The target is the thiosulfate sulfurtransferase GlpE: MVTWVLWGLVVAMLAWMGYNYLRIRRAAKIVDNAEFESLIRIGQLIDLRDPADFHRKHILGARNIPSNQLKTSLAALRKDKPVLLYENQRAQRVTNAALFLKKQGFSEIYILSYGLDSWTGKVKSN

The starting nanobody, numbered sequentially along its chain, is: QWQLVESGGGLVQAGGSLRLSCTASGFTLSSYDSGWYRQTAGNEREWVAFIIKIGSTYYADSVKGRFTISRDNAKNTVYLQMNSLKPEDTAVYYCATYVDIYGEEYEYWGQGTPVTVSS

Co-folded model of the target and the binder:
């Protein structure tokens, strides 16, 4: 009886993990530093972190829209241009932002693979 | 001097095809990122297609599946193959290349080639 419950929990966890992986892959493309840097030329570069973190250091050309303000700031984004999302590292916050934007009709969403922590391009620091 | 020259524009019926060409002189296109943009009167330029130096391609949602960007390094030319053209594709099409030298970024633009799609 206990063994069947443990197997059920493992299967449910694996199914949930697989489902979330597929959802993210369908909503956004995860790209490395070089590809992300090139895409800045055509896209809308969004820093999802808190304003204090943004002020201290951010990717050059980024606009700060904290993840908790994304819904209310949606009108500031164009659906006909790619959206480039990042935070300190690839975490649930950036994934949830991408899923939200996909639901809102944005079709070209890109995520920086390892976030600002591993970014090698141009930054602005204060 | 470094320049880009577009060609291949013209008048075409809806559903037709055109291939635009953008030839660079003075520099090597494959070393940089390039793209196609279009503009109608009184509006901002709209991004259409983009090819990065390593060959990956990207498209605006409005042209995806109909347009294909490609690069011929031997001819130093970027192409835009436009299929299944619609009247809303009518615009002046511009080629652009982005050059990063010593931390300074430069944009080179062609003169534009007009495309008219009649219904």
């Amino acid at each position: 009886m206990v063994t069947w419950v443990l197997w059920g929990l493992v299967v449910a966890m694996l199914a949930w993990m697989g489902y979330n992986y597929l959802r993210i892959r369908r909503a956004a493309k995860i790209v490395d530093n070089a590809e992300f840097e090139s895409l800045i030329r055509i896209g809308q570069l969004i820093d999802l972190r808190d304003p204090a973190d943004f002020h201290r250091k951010h990717i050059l050309g980024a606009r700060n829209i904290p993840s908790n303000q994304l819904k209310t700031s949606l009108a500031a984004l164009r659906k006909d241009k790619p959206v480039l999302l990042y935070e300190n590292q690839r975490a649930q916050r950036v994934t949830n932002a991408a899923l939200f934007l996909k639901k809102q009709g944005f079709s070209e969403i890109y995520i920086l693979s390892y976030g600002l922590d591993s970014w090698t391009g141009k930054v602005k620091s204060n | 001097q470094w320049q880009l020259v577009e060609s291949g524009g013209g008048l075409v019926q809806a559903g037709g095809s055109l291939r635009l060409s953008c030839t660079a002189s003075g520099f090597t296109l494959s070393s940089y990122d390039s793209g196609w943009y279009r503009q109608t009167a009184g509006n901002e330029r709209e991004w259409v297609a983009f090819i990065i130096k390593i060959g990956s391609t990207y498209y605006a949602d409005s042209v995806k599946g109909r347009f294909t960007i490609s690069r011929d390094n031997a001819k130093n030319t970027v192409y835009l193959q436009m299929n299944s053209l619609k009247p809303e594709d009518t615009a002046v099409y511009y080629c652009a290349t982005y050059v990063d030298i010593y931390g300074e970024e430069y944009e080179y633009w062609g003169q534009g080639t007009p495309v008219t799609v009649s219904s």

All structures and binding effects described here are inferred by computation, not observed.

## Step 1: F50H and Y98D

The binder's Phe50, in CDR2, rests against the target's helical Ser38, Arg41 and Ile42, and Tyr98, in CDR3, lies against the same arginine. In this model, F50H with Y98D appears to leave the nanobody far worse at binding. No reliable pose emerges. Smaller, more polar side chains may cover this helix poorly, though neither substitution can be blamed alone.

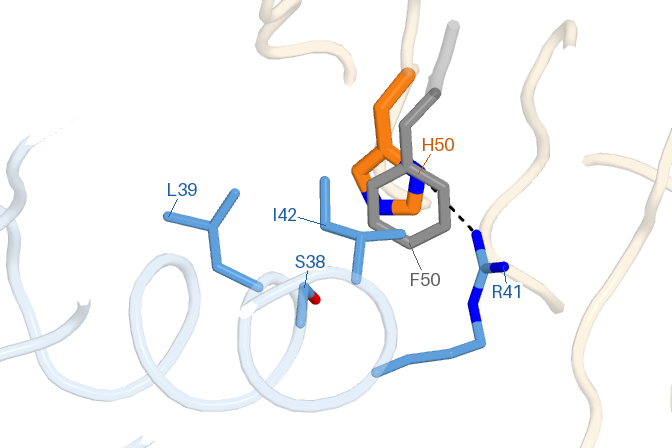
F50H beside target Ser38, Leu39, Arg41 and Ile42, with the old side chain gray, the new one orange and target residues blue. Throughout, dashed lines are the polar contacts of just the one model drawn; only those that persist from model to model count as bonds in the text.

## Step 2: F50Y, I101S and E107D

This step adds a hydroxyl to Phe50 and replaces CDR3's Ile101 and Glu107, neither of which has a steady partner. Versus the parent, the variant is predicted to be the stronger binder, and all three substitutions carry forward.

Tyr50 and Ser101 hydrogen-bond to the target backbone at Ser38 and Glu37, respectively, and the binder's unchanged Tyr102 gains contacts with target Glu37 and Ile40. Asp107 finds no partner. The gains plausibly outweigh the loss of salt bridges to target Arg41 and of a hydrogen bond from binder Gly103 to target Lys122.

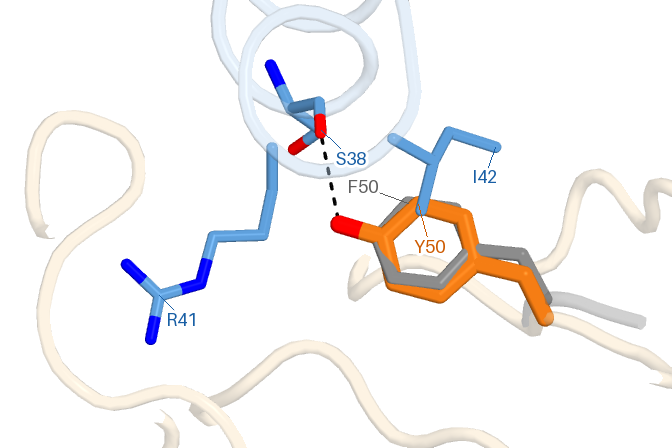
F50Y beside target Ser38, Arg41 and Ile42.

## Step 3: D100Y, Y102R and Y106R

The binder's Tyr102 nestles among target Glu37, Ile40, Leu60 and Lys122, hydrogen-bonding to Glu37 and the Lys122 backbone. Elsewhere in CDR3, Asp100 grazes target Arg41 and Lys122, while Tyr106 has no steady contact. Our model estimates that these substitutions sharply diminish binding. It cannot place the variant with confidence; added positive charge near two basic target residues may be responsible.

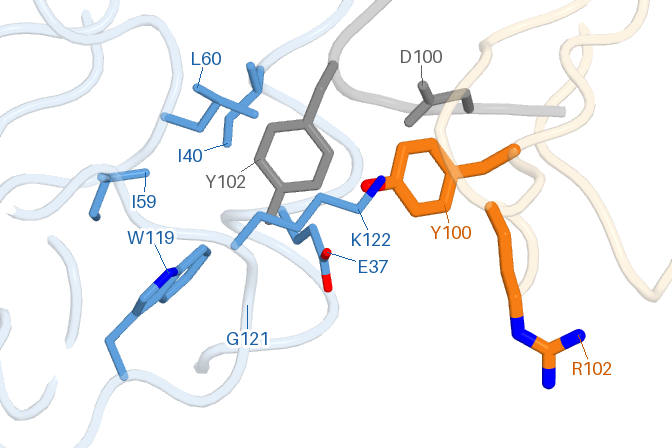
Y102R and D100Y laid onto the parent's pose, near target Glu37, Ile40, Leu60 and Lys122.

## Step 4: S101I and Y102D

Binder Ser101 and Tyr102 both hold target Glu37. Were the binder to take on S101I and Y102D, the predicted result would be weaker binding. Neither new residue keeps a steady contact, although binder Asp33 regains its salt bridge to target Arg41. Isoleucine lacks serine's hydroxyl, and aspartate is probably a poor neighbor for a glutamate.

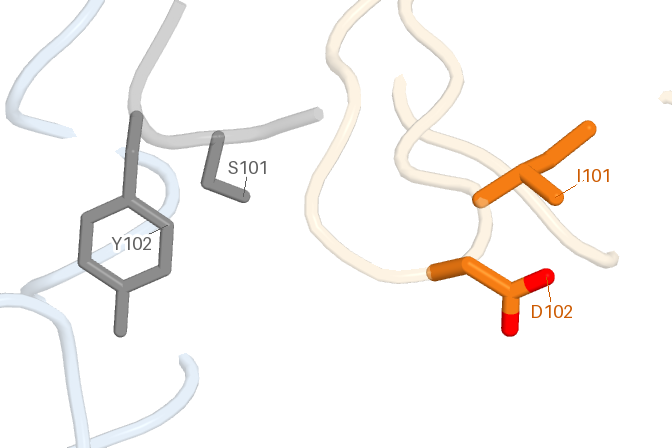
Y102D and S101I, with the parent laid onto the new pose.

## Step 5: I54W, Y102D and E104Y

Here the loss of the binder's well-engaged Tyr102 accompanies changes to CDR2's Ile54, which brushes target Glu35, and CDR3's Glu104, which has no steady partner. The combination is likely a major setback. Without a dependable pose, the effects of the added rings cannot be separated from that of the missing one.

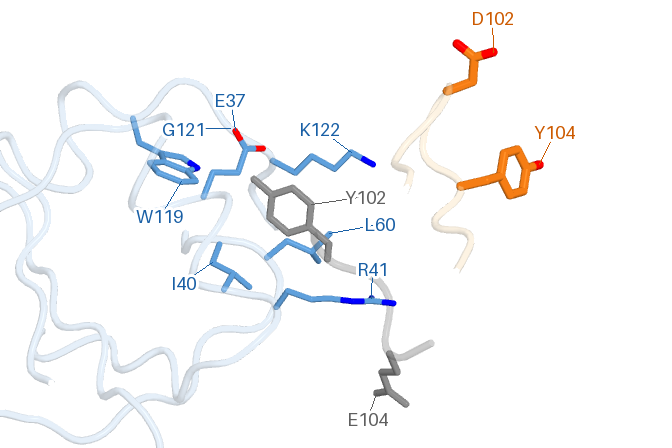
Y102D and E104Y laid onto the parent's pose, near target Glu37, Ile40, Leu60 and Lys122.

## Step 6: Y58W

Tyr58, in CDR2, hydrogen-bonds to target Glu35 and lies against Glu35, Leu39 and Tyr110. In this model, Y58W appears to make a much poorer binder. No convincing pose remains. Tryptophan is bulkier and places its hydrogen-bond donor differently, so the site seems to need more than aromatic character.

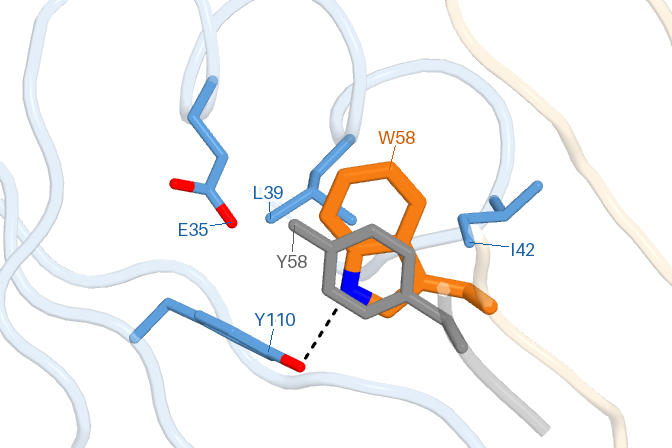
Y58W beside target Glu35, Leu39, Ile42 and Tyr110.

## Step 7: Y102D

This substitution alone removes the binder ring that spans target Glu37, Ile40, Leu60 and Lys122. Versus the parent, the Y102D variant is expected to be the weaker binder. The pose shifts, Asp102 makes no steady contact, and neighboring Ser101 releases target Glu37. The tyrosine therefore seems to anchor this stretch of CDR3, which a short, acidic side chain cannot do.

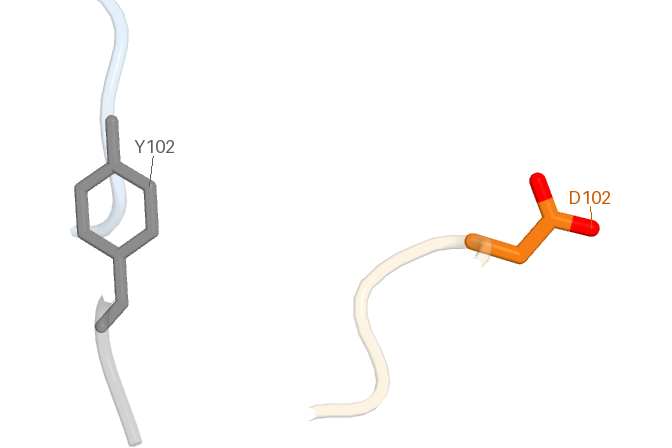
Y102D, with the parent laid onto the new pose.

## Step 8: D33T

Asp33, in CDR1, hydrogen-bonds to target Ser38. Were the binder to adopt D33T, binding would be expected to weaken. Thr33 has no lasting contact, and a new touch between binder Tyr50 and target Leu39 does not compensate. Threonine probably lacks the carboxylate's reach toward the serine.

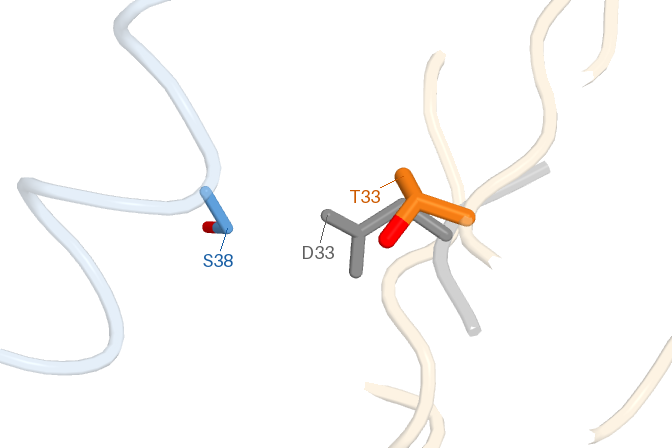
D33T beside target Ser38.

## Step 9: S56R, S101I and Y102D

Ser56, in CDR2, only skims target Glu35, whereas binder Ser101 and Tyr102 grip target Glu37. Replacing all three is likely a setback. Arg56 forms a salt bridge with that Glu35, but both CDR3 positions disengage, and binder Asp100 sits near the like-charged target Glu37. The new ion pair apparently cannot repay these costs.

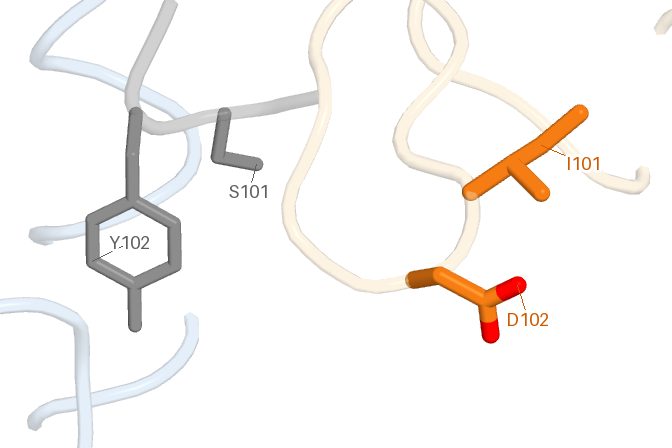
Y102D and S101I, with the parent superposed on this variant's pose.

## Step 10: Y50F, S101I and Y102D

Binder Tyr50, Ser101 and Tyr102 hydrogen-bond to the target backbone at Ser38, Glu37 and Lys122, respectively. Our model estimates that replacing them diminishes binding. Phe50 still covers the helix but loses its hydrogen bond, and the other two positions let go. Salt bridges from binder Asp33 and Glu105 to target Arg41 return, evidently an inadequate exchange.

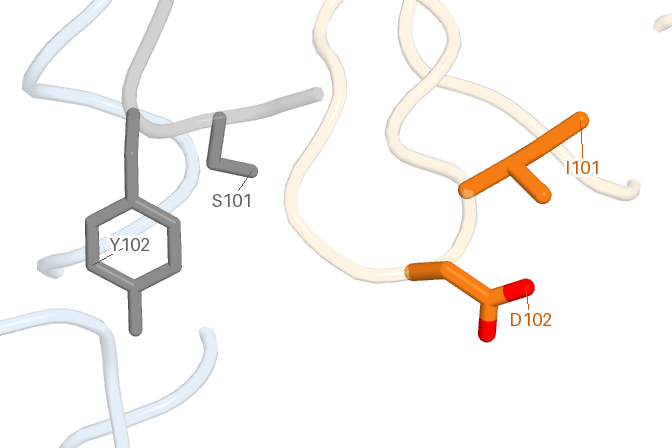
Y102D and S101I in the new pose, with the parent overlaid.

## Step 11: Y106H

Tyr106, in CDR3, makes no steady contact with GlpE. In this model, Y106H appears to leave the nanobody far worse at binding. His106 has no partner either, yet binder Ser101 and Tyr102 lose their hydrogen bonds to target Glu37, which binder Asp100 now approaches. Binder Glu105 gains a salt bridge to target Lys122. An indirect change in loop shape is possible, but contacts at position 106 explain nothing.

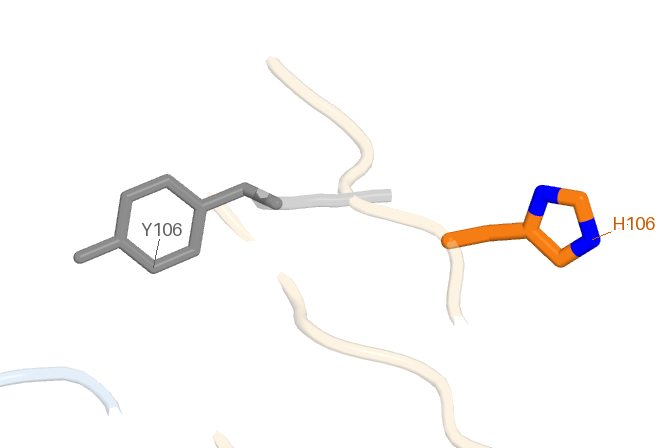
Y106H, with the parent laid onto the new pose.

## Step 12: S56G and Y106N

Both binder positions are peripheral: Ser56 grazes target Glu35, and Tyr106 has no steady partner. Versus the parent, this variant is predicted to be the stronger binder, and it becomes the new parent. Neither Gly56 nor Asn106 holds the target, though binder Tyr50 now reaches target Leu39. The loops may settle more favorably, but the contacts give no clear reason, and neither substitution can take sole credit.

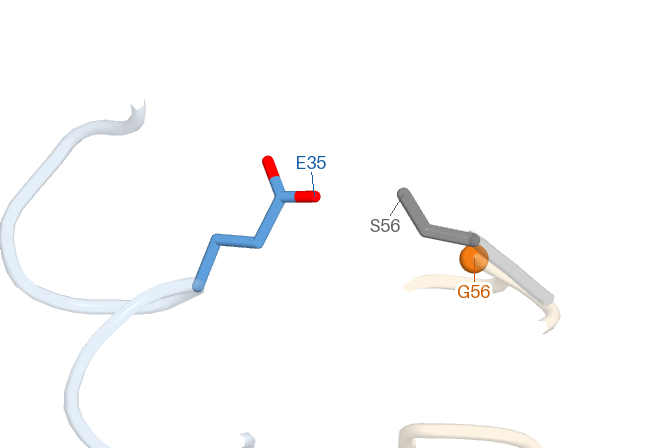
S56G beside target Glu35.

## Step 13: D100W and S101R

In the new parent, the backbone of Asp100 hydrogen-bonds to target Arg41, and binder Ser101 to the backbone of target Glu37. Were the binder to take on D100W and S101R, the predicted result would be a large loss of binding. The variant cannot be placed reliably. Two bulky side chains may crowd a loop that runs close to the helix.

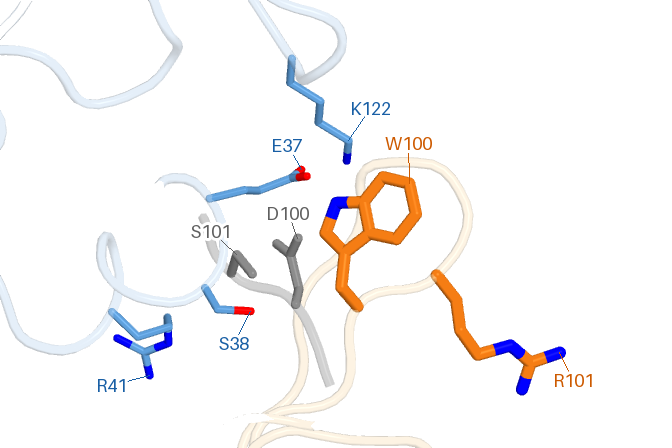
D100W and S101R laid onto the parent's pose, near target Glu37, Ser38, Arg41 and Lys122.

## Step 14: Y50Q, I52R and Y98D

These binder residues line the target helix: Tyr50 covers its Ser38, Leu39 and Ile42, Ile52 its Glu35 and Ser38, and Tyr98 its Arg41. The triple substitution is likely a severe setback. No trustworthy pose results. As in step 1, which shares Y98D, trading packing surfaces for polar or charged groups probably spoils the fit.

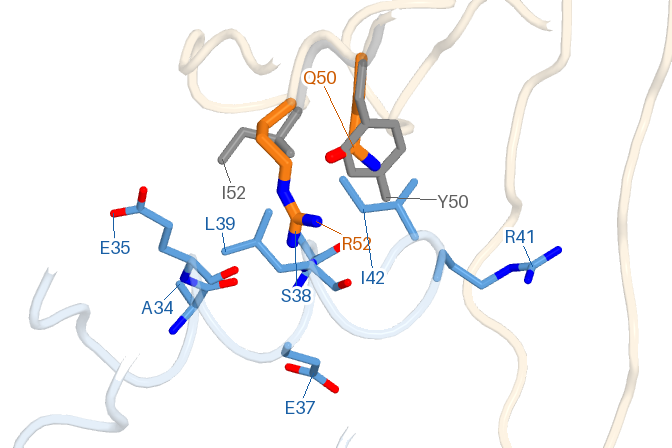
I52R and Y50Q laid onto the parent's pose, near target Glu35, Ser38, Leu39, Arg41 and Ile42.

## Step 15: Y58I and G103L

Binder Tyr58 engages target Glu35, Leu39 and Tyr110, while CDR3's Gly103 just reaches target Arg41. Our model estimates that Y58I with G103L greatly diminishes binding. Ile58 keeps only the Leu39 contact, and Leu103 remains as marginal as the glycine. Losing the ring and its hydrogen bond is a plausible cause, consistent with step 6, although leucine could also strain CDR3.

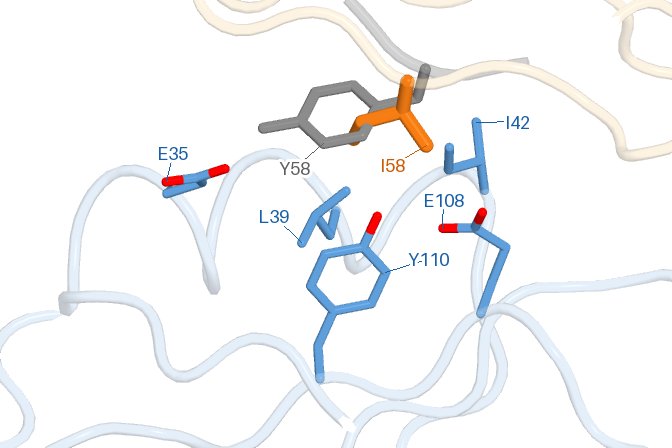
Y58I beside target Glu35, Leu39, Ile42, Glu108 and Tyr110.

## Step 16: Y98F

The binder's Tyr98 lies against target Arg41, and this substitution removes only its hydroxyl. Y98F is likely an improvement, and it is kept. Phe98 preserves the arginine contact, while binder Asp33 settles against target Ser38 and binder Tyr50 leaves target Leu39. The ring seems to be the useful part, and phenylalanine may avoid the cost of desolvating a hydroxyl that has no target partner.

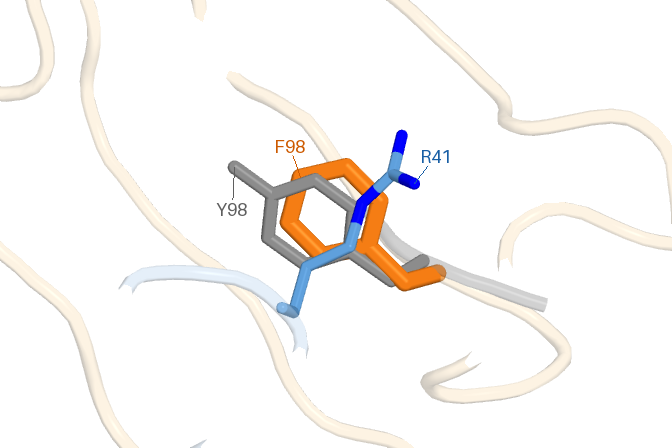
Y98F beside target Arg41.

## What GlpE asks of a binder

The best design carries F50Y, S56G, Y98F, I101S, Y106N and E107D: QWQLVESGGGLVQAGGSLRLSCTASGFTLSSYDSGWYRQTAGNEREWVAYIIKIGGTYYADSVKGRFTISRDNAKNTVYLQMNSLKPEDTAVYYCATFVDSYGEENDYWGQGTPVTVSS

It is predicted to bind far better than the starting nanobody, with moderate confidence in the modelled interface.

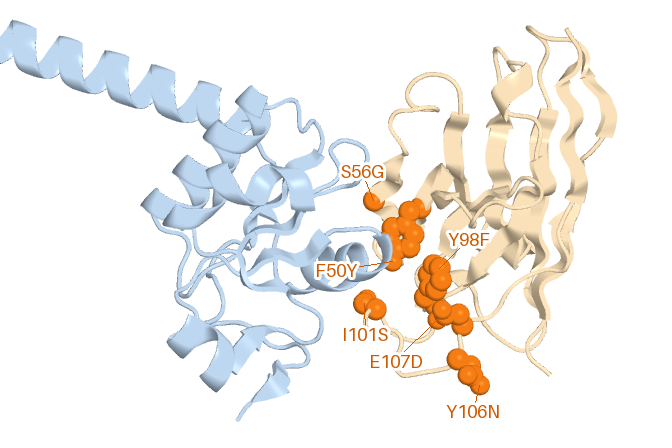
The final complex, with the target pale blue, the binder pale orange and side chains that differ from the start as orange spheres.

The predictions favor aromatic cover of the target helix from Glu35 to Ile42, with hydroxyls where they find partners. On the binder, that means Tyr50 at the target's Ser38 backbone, Tyr58 at its Glu35 and Tyr102 at its Glu37, but phenylalanine at position 98 against its Arg41. Short polar residues complete the fit, with binder Asp33 bonding to target Ser38 and binder Ser101 to the backbone of target Glu37.

Other modelled contacts are not tested in isolation. Binder Trp47 covers target Ile42 and Pro82, binder Ile52 lines the helix, and binder Lys64, Glu104 and Asp107 pair with target Glu108, Lys122 and Arg41, respectively.

The predictions disfavor replacing binder Tyr58, Tyr102 or Asp33 with the residues tried, as well as combinations that put bulk at positions 100 and 101 or charge at 52 and 98. Extra salt bridges do not appear to make up for lost packing and hydrogen bonds. Even peripheral positions call for care: Gly56 with Asn106 is favored, whereas His106 is strongly disfavored.